Recognition of a DNA replication protein by a helical minibinder

The site considered here, on a DNA replication protein, is a largely helical surface where aliphatic and aromatic side chains lie among polar ones. A binder must cover the nonpolar groups closely without crowding them or stranding their polar neighbors away from water.

Target sequence: MFSKKITDSDKFLDLPLSTQALYFHLNMHADDDGFVDSTKTIKRMIGASDGDLRILMEQAFILPFESGVIVIKDWRVHNYIPKDRYQKTIYTTEFNRLVLEENKSYTKCIQHGYAD

Starting binder, 93 residues: DEEKEEIIEILKMAFKALNSDDKEKLIKAAIDIIKLMAKMEFDEYLVEMMMKTAEKLPKESEDDIRIFLKVLIEFLKKNGKFFDFKEEEFEKQ

Computed backbone of the complex, before any changes:
């Protein structure tokens, strides 16, 4: 648990500053399950580039969905929402494709598209 | 109240820094915002990562520091929903 946080911090801090800024900005716009649906608009607000967004996807800080929605992979690692304030995401299709790993990171389940 | 006045002062200095060509002012404004967020009930992990990012700012380009400062301003504005703050009121100063 702690070793993953330390390793992910070093990996994150080595990203370009504009990429780091975009990550923080996406976190600010996420719902209580870590989903963001307006990544292009959010990116433009701070003057970040498509390259910044691509780096976050390539380094697996965010997980993209075909709908254009993204989720913050480590949302559950560093976010605590008191249960009396928690609002479940409206992106239930995407949410149902996620598995929570032991380290509290999200991972997309490839086979869930068949079940249901 | 006192917290509202502190937030307004810090945002005012941040916008003043954005309108300058002074890298030291940009860095100071960023650090001041992060310190204020640490005093408030912001996400502790996110604030810690922002502070670590801020430690490396002297090595970064002025343009990238401006992007980072803009994000910090928006973060404070959004999470300070207990206070009304209008950017145009300070830009005309």
């Amino acid at each position: 648990m702690f070793s993953k946080k330390i390793t992910d911090s070093d990996k994150f801090l080595d990203l370009p500053l504009s990429t780091q800024a975009l990550y923080f900005h996406l976190n600010m716009h996420a719902d209580d399950d870590g989903f963001v649906d307006s990544t292009k608009t959010i990116k433009r607000m701070i003057g970040a580039s498509d390259g910044d967004l691509r780096i976050l996807m390539e380094q697996a800080f965010i997980l993209p969905f075909e709908s254009g929605v993204i989720v913050i992979k480590d949302w559950r690692v560093h976010n605590y929402i008191p249960k009396d304030r928690y609002q479940k995401t409206i992106y239930t299709t995407e949410f149902n494709r996620l598995v929570l790993e032991e380290n509290k990171s999200y991972t997309k389940c490839i086979q869930h598209g068949y079940a249901d | 109240d006192e917290e509202k006045e502190e937030i307004i002062e810090i945002l005012k200095m941040a916008f003043k820094a954005l309108n300058s060509d002074d890298k030291e002012k940009l860095i100071k404004a960023a650090i001041d915002i992060i310190k204020l967020m640490a005093k408030m009930e912001f996400d502790e992990y996110l604030v810690e990562m922002m502070m670590k990012t801020a430690e490396k700012l002297p090595k970064e380009s002025e343009d990238d520091i401006r992007i980072f400062l803009k994000v910090l301003i928006e973060f404070l504005k959004k999470n300070g929903k207990f206070f009304d703050f209008k950017e145009e009121e300070f830009e005309k100063q």

The binder presents its helices 3 and 4 and the loop between them. Each round applies a set of replacements to the current lead, the best design so far. Replaced residues always belong to the binder, and their contact partners to the target. All structures and outcomes come from computation, and none has been measured in an assay.

1. L46R/E60L replaces Leu46, which rests on target Phe24 and Asn27, and loop residue Glu60, which touches Leu17. Predicted affinity falls sharply, and the starting design remains the lead. The variant has no reliable bound arrangement. A charge beside the Phe24 ring may be costly, although either change could be responsible.

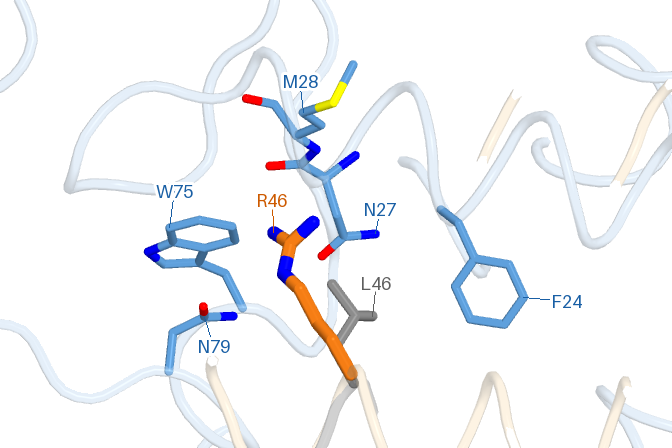
L46R overlaid on the earlier pose near target Phe24 and Asn27, with the old side chain gray, the new one orange and target residues blue. These views use one predicted model apiece and draw its polar contacts as dashes; the text goes by what most predictions agree on, which may be fewer bonds.

2. Y45L/D64S changes Tyr45, lying against target His78, and Asp64, against Leu17. In their presence, modelled binding appears enhanced, and the variant becomes the lead. Leu45 meets Lys5 and Val77, while Ser64 stays on Leu17. Binder Asp43 and Met49 now reach His78, Met49 adds Tyr23, and Leu46 leaves Asn27. Removing a carboxylate beside a leucine may ease burial, but the two effects cannot be separated.

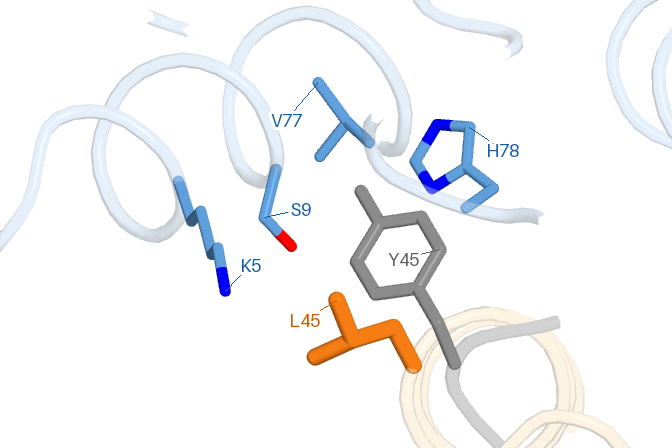
Y45L with target Lys5, Val77 and His78.

3. M50Q/I67V/F68V/K78R alters Met50 on target Phe24, Ile67 on Ile46, Phe68 on Leu17, Ala21 and Phe24, and Lys78, which lies on Met28 and hydrogen-bonds to its backbone. The set is predicted to make a much looser binder. No dependable complex emerges. Shrinking two hydrophobic residues and making a third polar plausibly removes too much nonpolar surface.

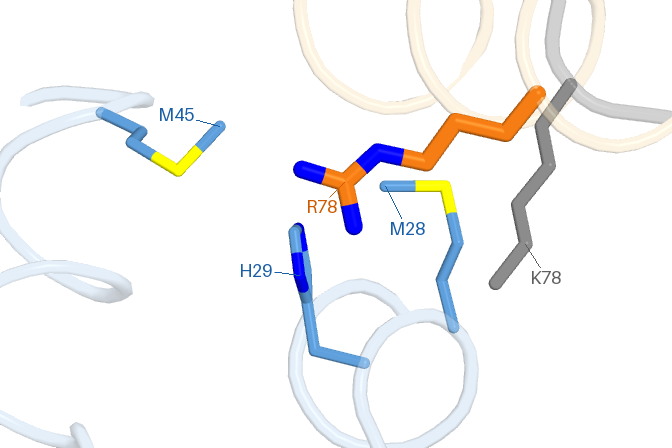
K78R overlaid on the earlier pose near target Met28 and His29.

4. L45Y/V71A exchanges Leu45, beside target Lys5 and Val77, and Val71, seated among Ala21, Phe24, His25 and Ile46. Computed affinity is greatly diminished, and the binder's placement becomes uncertain. Since the starting design accommodates Tyr45, suspicion falls on Ala71, whose single methyl group would leave the valine's seat partly empty.

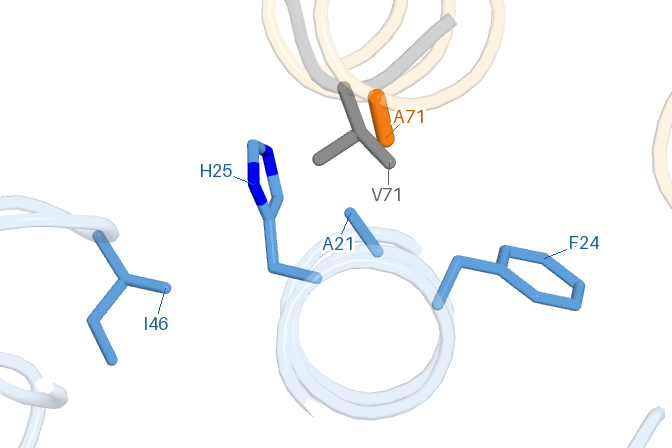
V71A with target Ala21, Phe24, His25 and Ile46.

5. M49L/K70R involves Met49, which touches target Phe12, Tyr23, Phe24 and His78, and Lys70, which has no consistent partner. With this pair, predicted binding appears far weaker. Leu49 keeps both phenylalanines and trades Tyr23 and His78 for Ser9 and Leu13; Arg70 also lacks a partner. Methionine's reach may matter in this particular lead, but the contacts scarcely explain so large a loss.

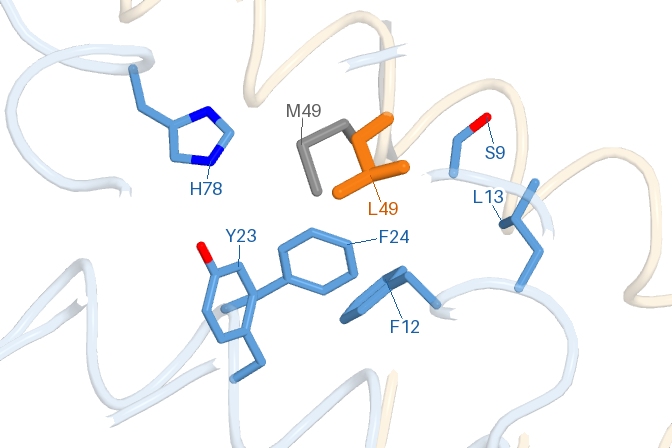
M49L with target Phe12, Tyr23, Phe24 and His78.

6. T53V/F75I replaces Thr53, hydrogen-bonded to target Gln20, and Phe75, which covers Phe24 and Met28. The model indicates a much looser binder. Val53 gives up the hydrogen bond but lies against Gln20 and Phe24, and Ile75 keeps the ring's partners. Binder Met49 loses His78, and Val71 loses Phe24. A β-branched residue at 75 may disturb the seating of helix 4, though neither change is isolated.

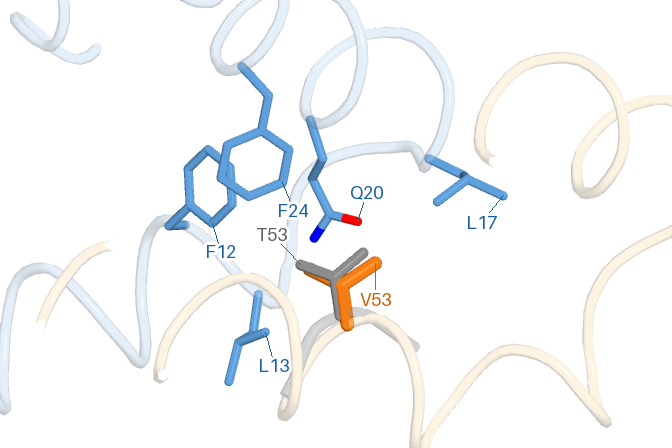
T53V with target Gln20 and Phe24.

7. L45Y/L46Q/K52L/F68L changes Leu45 on target Lys5 and Val77, Leu46 on Phe24, Lys52 on Leu13, and Phe68 on Leu17, Ala21 and Phe24. Predicted affinity improves, and all four are carried forward. Tyr45 returns to His78, Gln46 meets Asn27, Leu52 touches Leu13, and Leu68 keeps Ala21 and Phe24. Binder Met49 gains Ser9 but loses Tyr23 and His78, Asp43 leaves His78, and Ile67 gains Gly47. Pairing amide with amide and leucine with leucine may explain the gain, which belongs to the set as a whole.

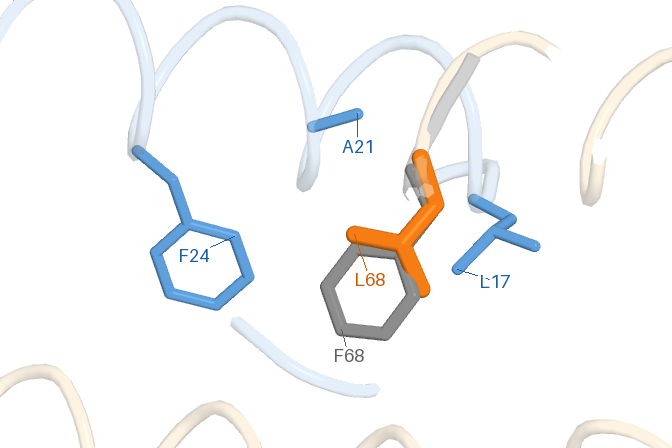
F68L with target Leu17, Ala21 and Phe24.

8. Q46N/E74P alters Gln46, next to target Asn27, and Glu74, against His25 and Met28. In their presence, computed binding appears severely diminished, with no well-defined complex. Proline lacks the backbone NH needed within a helix and probably distorts helix 4; the shorter amide at 46 may also contribute.

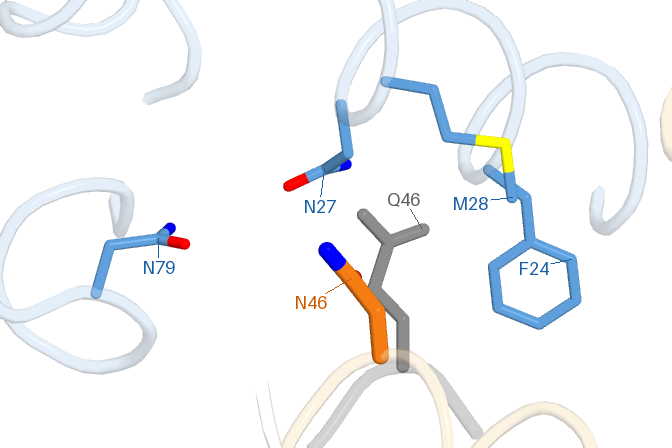
Q46N with target Phe24, Asn27 and Met28.

9. E48H/M50T replaces Glu48, which forms a salt bridge with target Lys5, and Met50, which lies on Phe24. The pair is expected to loosen binding greatly. The model cannot place the binder with confidence. Losing the ion pair could matter, as could substituting a short polar side chain for methionine against an aromatic ring.

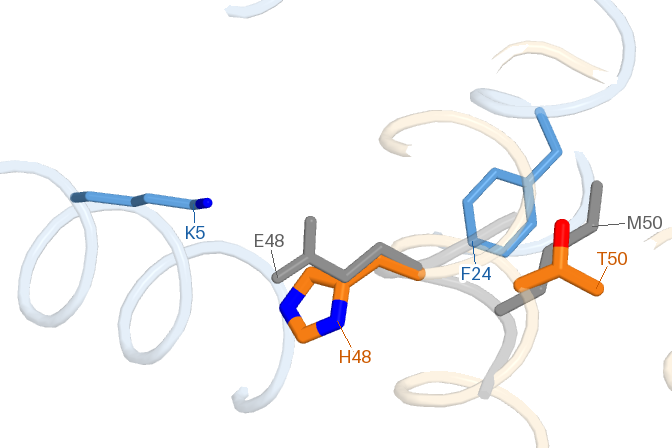
E48H/M50T overlaid on the earlier pose near target Lys5 and Phe24.

10. L68Y/V71N changes two residues that share target Ala21 and Phe24, with Val71 also touching His25 and Ile46. Predicted affinity drops steeply, and no credible bound geometry is found. Earlier leads hold a ring at 68, so the likelier difficulty is burying a hydroxyl and an amide in a mostly nonpolar patch.

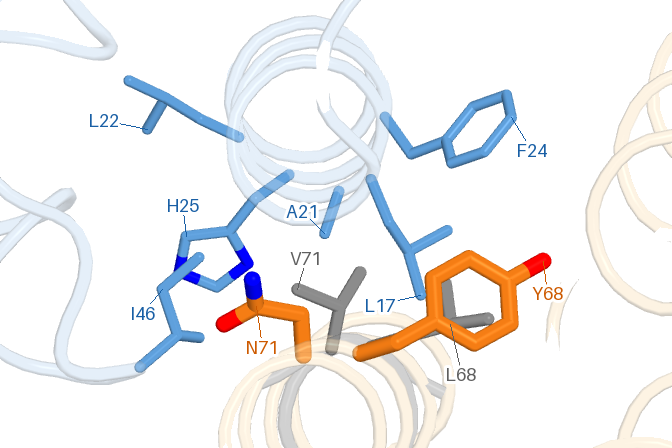
L68Y/V71N overlaid on the earlier pose near target Ala21, Phe24 and Ile46.

11. E60M/I67F/K70R/E74K replaces Glu60 on target Leu17, Ile67 on Ser18, Ile46 and Gly47, Lys70 on Ile46, and Glu74 on His25 and Met28. With these changes, modelled binding appears much reduced and the docking is unresolved. A phenyl ring may crowd position 67, and the variant is considerably more positive, but four changes leave the cause open.

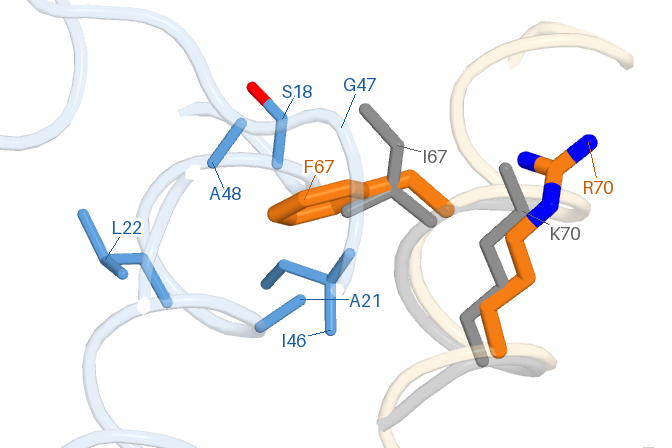
I67F/K70R overlaid on the earlier pose near target Ser18, Ile46 and Gly47.

12. Q46M/M49L exchanges Gln46, against target Asn27, and Met49, against Ser9, Phe12 and Phe24. The predicted binder is neither tighter nor looser, so the lead stands. Met46 touches Phe24 as well as Asn27, and Leu49 keeps all three partners. Leucine may be tolerated here, unlike in round 5, because Met49 in this lead has no Tyr23 or His78 contact to lose.

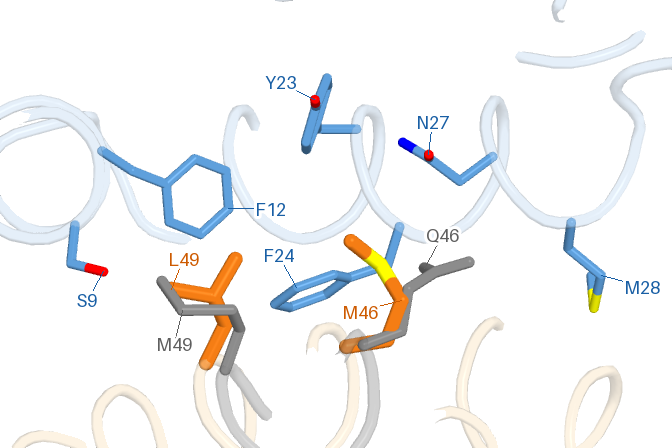
Q46M/M49L with target Ser9, Phe12, Phe24 and Asn27.

13. M50R/I67E/E74F/F75L alters Met50 on target Phe24, Ile67 on Ser18, Ile46 and Gly47, Glu74 on His25 and Met28, and Phe75 on Met28. Computed affinity is far below the lead's, without a trustworthy structure of the complex. Charges at 50 and 67 would have to shed water against nonpolar partners, a plausible though unisolated cause.

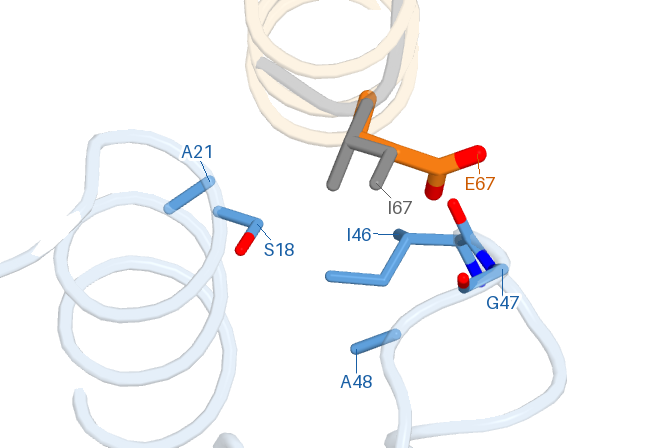
I67E overlaid on the earlier pose near target Ser18, Ile46 and Gly47.

14. E48T/V71R replaces Glu48, paired with target Lys5, and Val71, amid Ala21, Phe24, His25 and Ile46. In their presence, predicted binding appears greatly diminished, and no convincing placement remains. Arginine is probably too long and too polar for the valine's seat, and threonine cannot sustain the salt bridge.

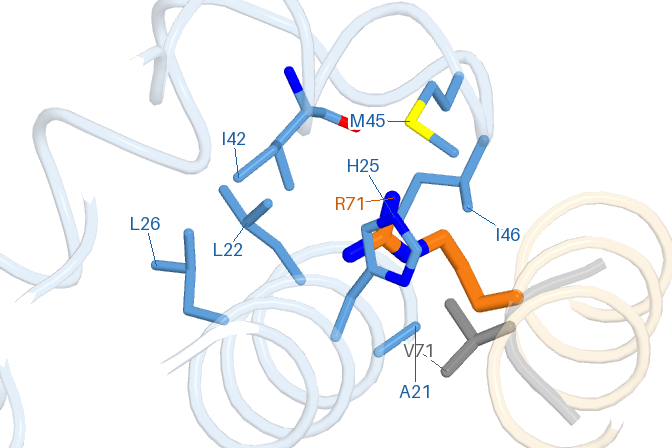
V71R overlaid on the earlier pose near target Ala21, His25 and Ile46.

15. L52V/K70R changes Leu52, on target Leu13, and Lys70, on Ile46. The pair likely makes a looser binder, according to the model. Both new residues keep these partners, but binder Leu68 loses Phe24. Valine's shorter reach and lower helix propensity may subtly shift the fit.

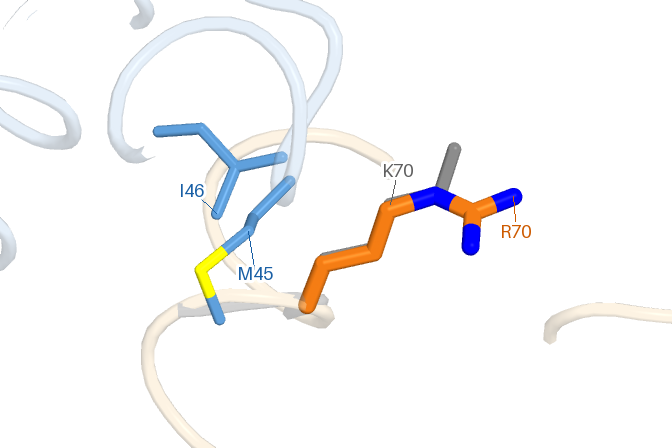
K70R with target Met45 and Ile46.

16. E48Y/E74Y replaces two glutamates, one paired with target Lys5 and the other against His25 and Met28. Predicted affinity is heavily reduced. Tyr74 keeps both partners and adds contact and a hydrogen bond with His29, but Tyr48 finds no lasting partner and binder Gln46 leaves Asn27. The new hydrogen bond apparently cannot offset the losses, which include the salt bridge.

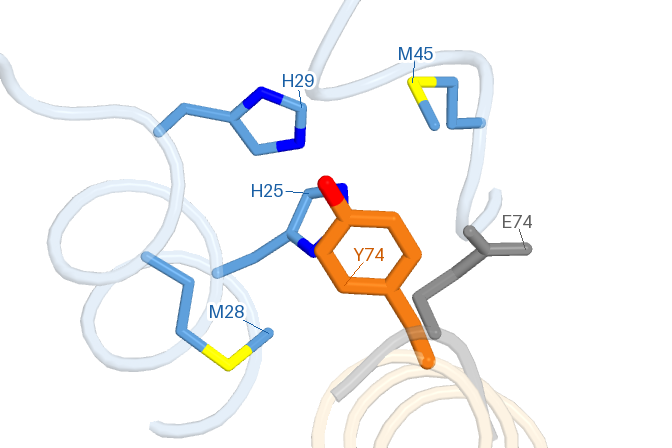
E74Y with target His25, Met28 and His29.

17. Y45H/K56G/I67N/K70Y alters Tyr45 on target His78, Lys56, which only grazes Leu13, Ile67 on Ser18, Ile46 and Gly47, and Lys70 on Ile46. With this set, computed binding appears far weaker and the bound position is indeterminate. Glycine may destabilize helix 3, and asparagine is a poor chemical match for target Ile46.

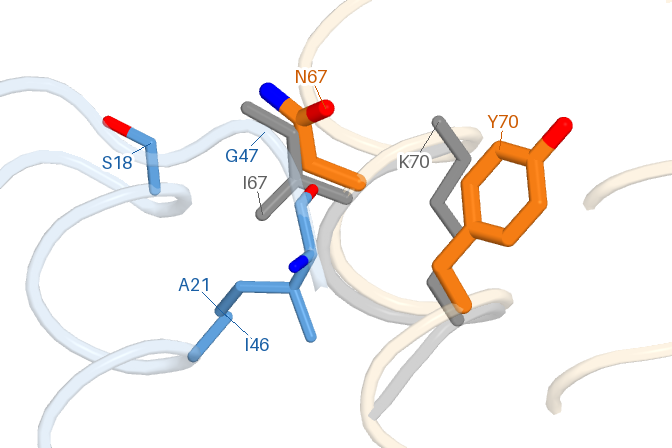
I67N/K70Y overlaid on the earlier pose near target Ile46 and Gly47.

18. T53V/K70R changes Thr53, hydrogen-bonded to target Gln20, and Lys70, against Ile46. The model predicts a tighter binder, which becomes the lead. Val53 lies on Gln20 and Phe24, Arg70 stays on Ile46, and binder Lys56 gains a hydrogen bond to the Leu13 backbone. A methyl in place of the hydroxyl may extend the nonpolar cover of Phe24. Both replacements appeared in earlier losses, suggesting that their companions or surroundings mattered there.

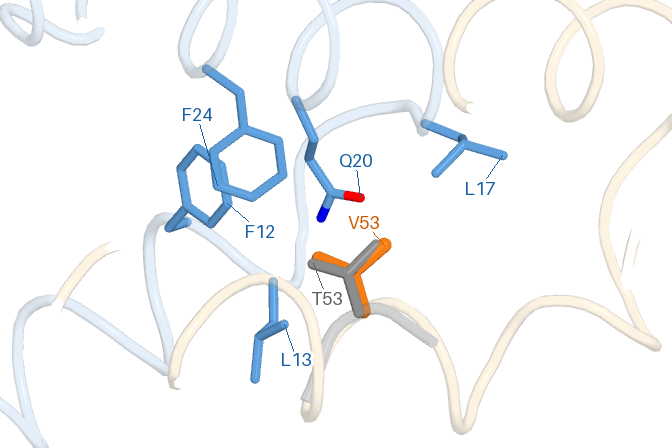
T53V with target Leu13, Gln20 and Phe24.

19. Q46M/M49R/S64D/V71A replaces Gln46, now hydrogen-bonded to target Asn27, Met49 on Ser9, Phe12 and Phe24, Ser64 on Leu17, and Val71 among Ala21, Phe24, His25 and Ile46. Predicted affinity declines drastically, with no reliable complex. Met46 and Asp64 have been accommodated before, which points toward the charge at 49 or the underfilled seat at 71.

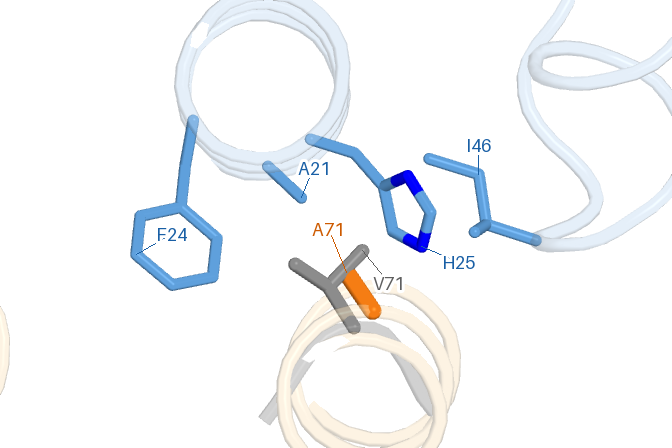
V71A with target Ala21, Phe24, His25 and Ile46.

The best design is that of round 18, carrying L46Q/K52L/T53V/D64S/F68L/K70R relative to the start. Its interface is confidently modelled, and its predicted binding is far better than the starting design's.

Final binder: DEEKEEIIEILKMAFKALNSDDKEKLIKAAIDIIKLMAKMEFDEYQVEMMMLVAEKLPKESEDSIRILLRVLIEFLKKNGKFFDFKEEEFEKQ

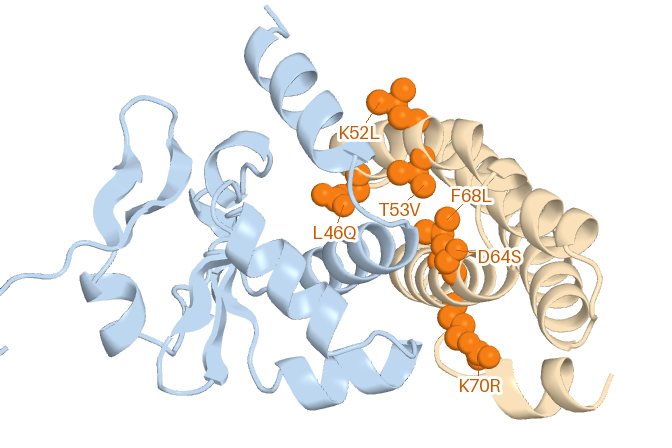
The final complex, with the target pale blue, the binder pale orange and side chains that differ from the start as orange spheres.

The predictions favor a continuous hydrophobic cover over target Phe24, supplied by binder Met49, Met50, Val53, Leu68 and Val71. Valine suits the compact seat at 71: every variant with a smaller, polar or charged residue there fares far worse, though always alongside other changes. Around this center, the model favors Leu52 on target Leu13, Leu57 and a small, neutral Ser64 on Leu17, Ile67 on Ile46, and the Phe75 ring on Met28.

Hydrogen bonds flank this cover, linking binder Tyr45 to target His78, Gln46 to Asn27, and Lys56 to the Leu13 backbone. Long charged side chains fit at 60, 70, 74 and 78, where they can presumably offer their methylene groups while keeping their charges in water. Glu48 seems worth retaining, although its salt bridge is not among the final contacts. The predictions disfavor polar or charged residues at 50, 67 and 71, arginine at 46 or 49, and proline or glycine within the binding helices. Because replacements come in groups, each preference is an inference that may depend on the surrounding sequence.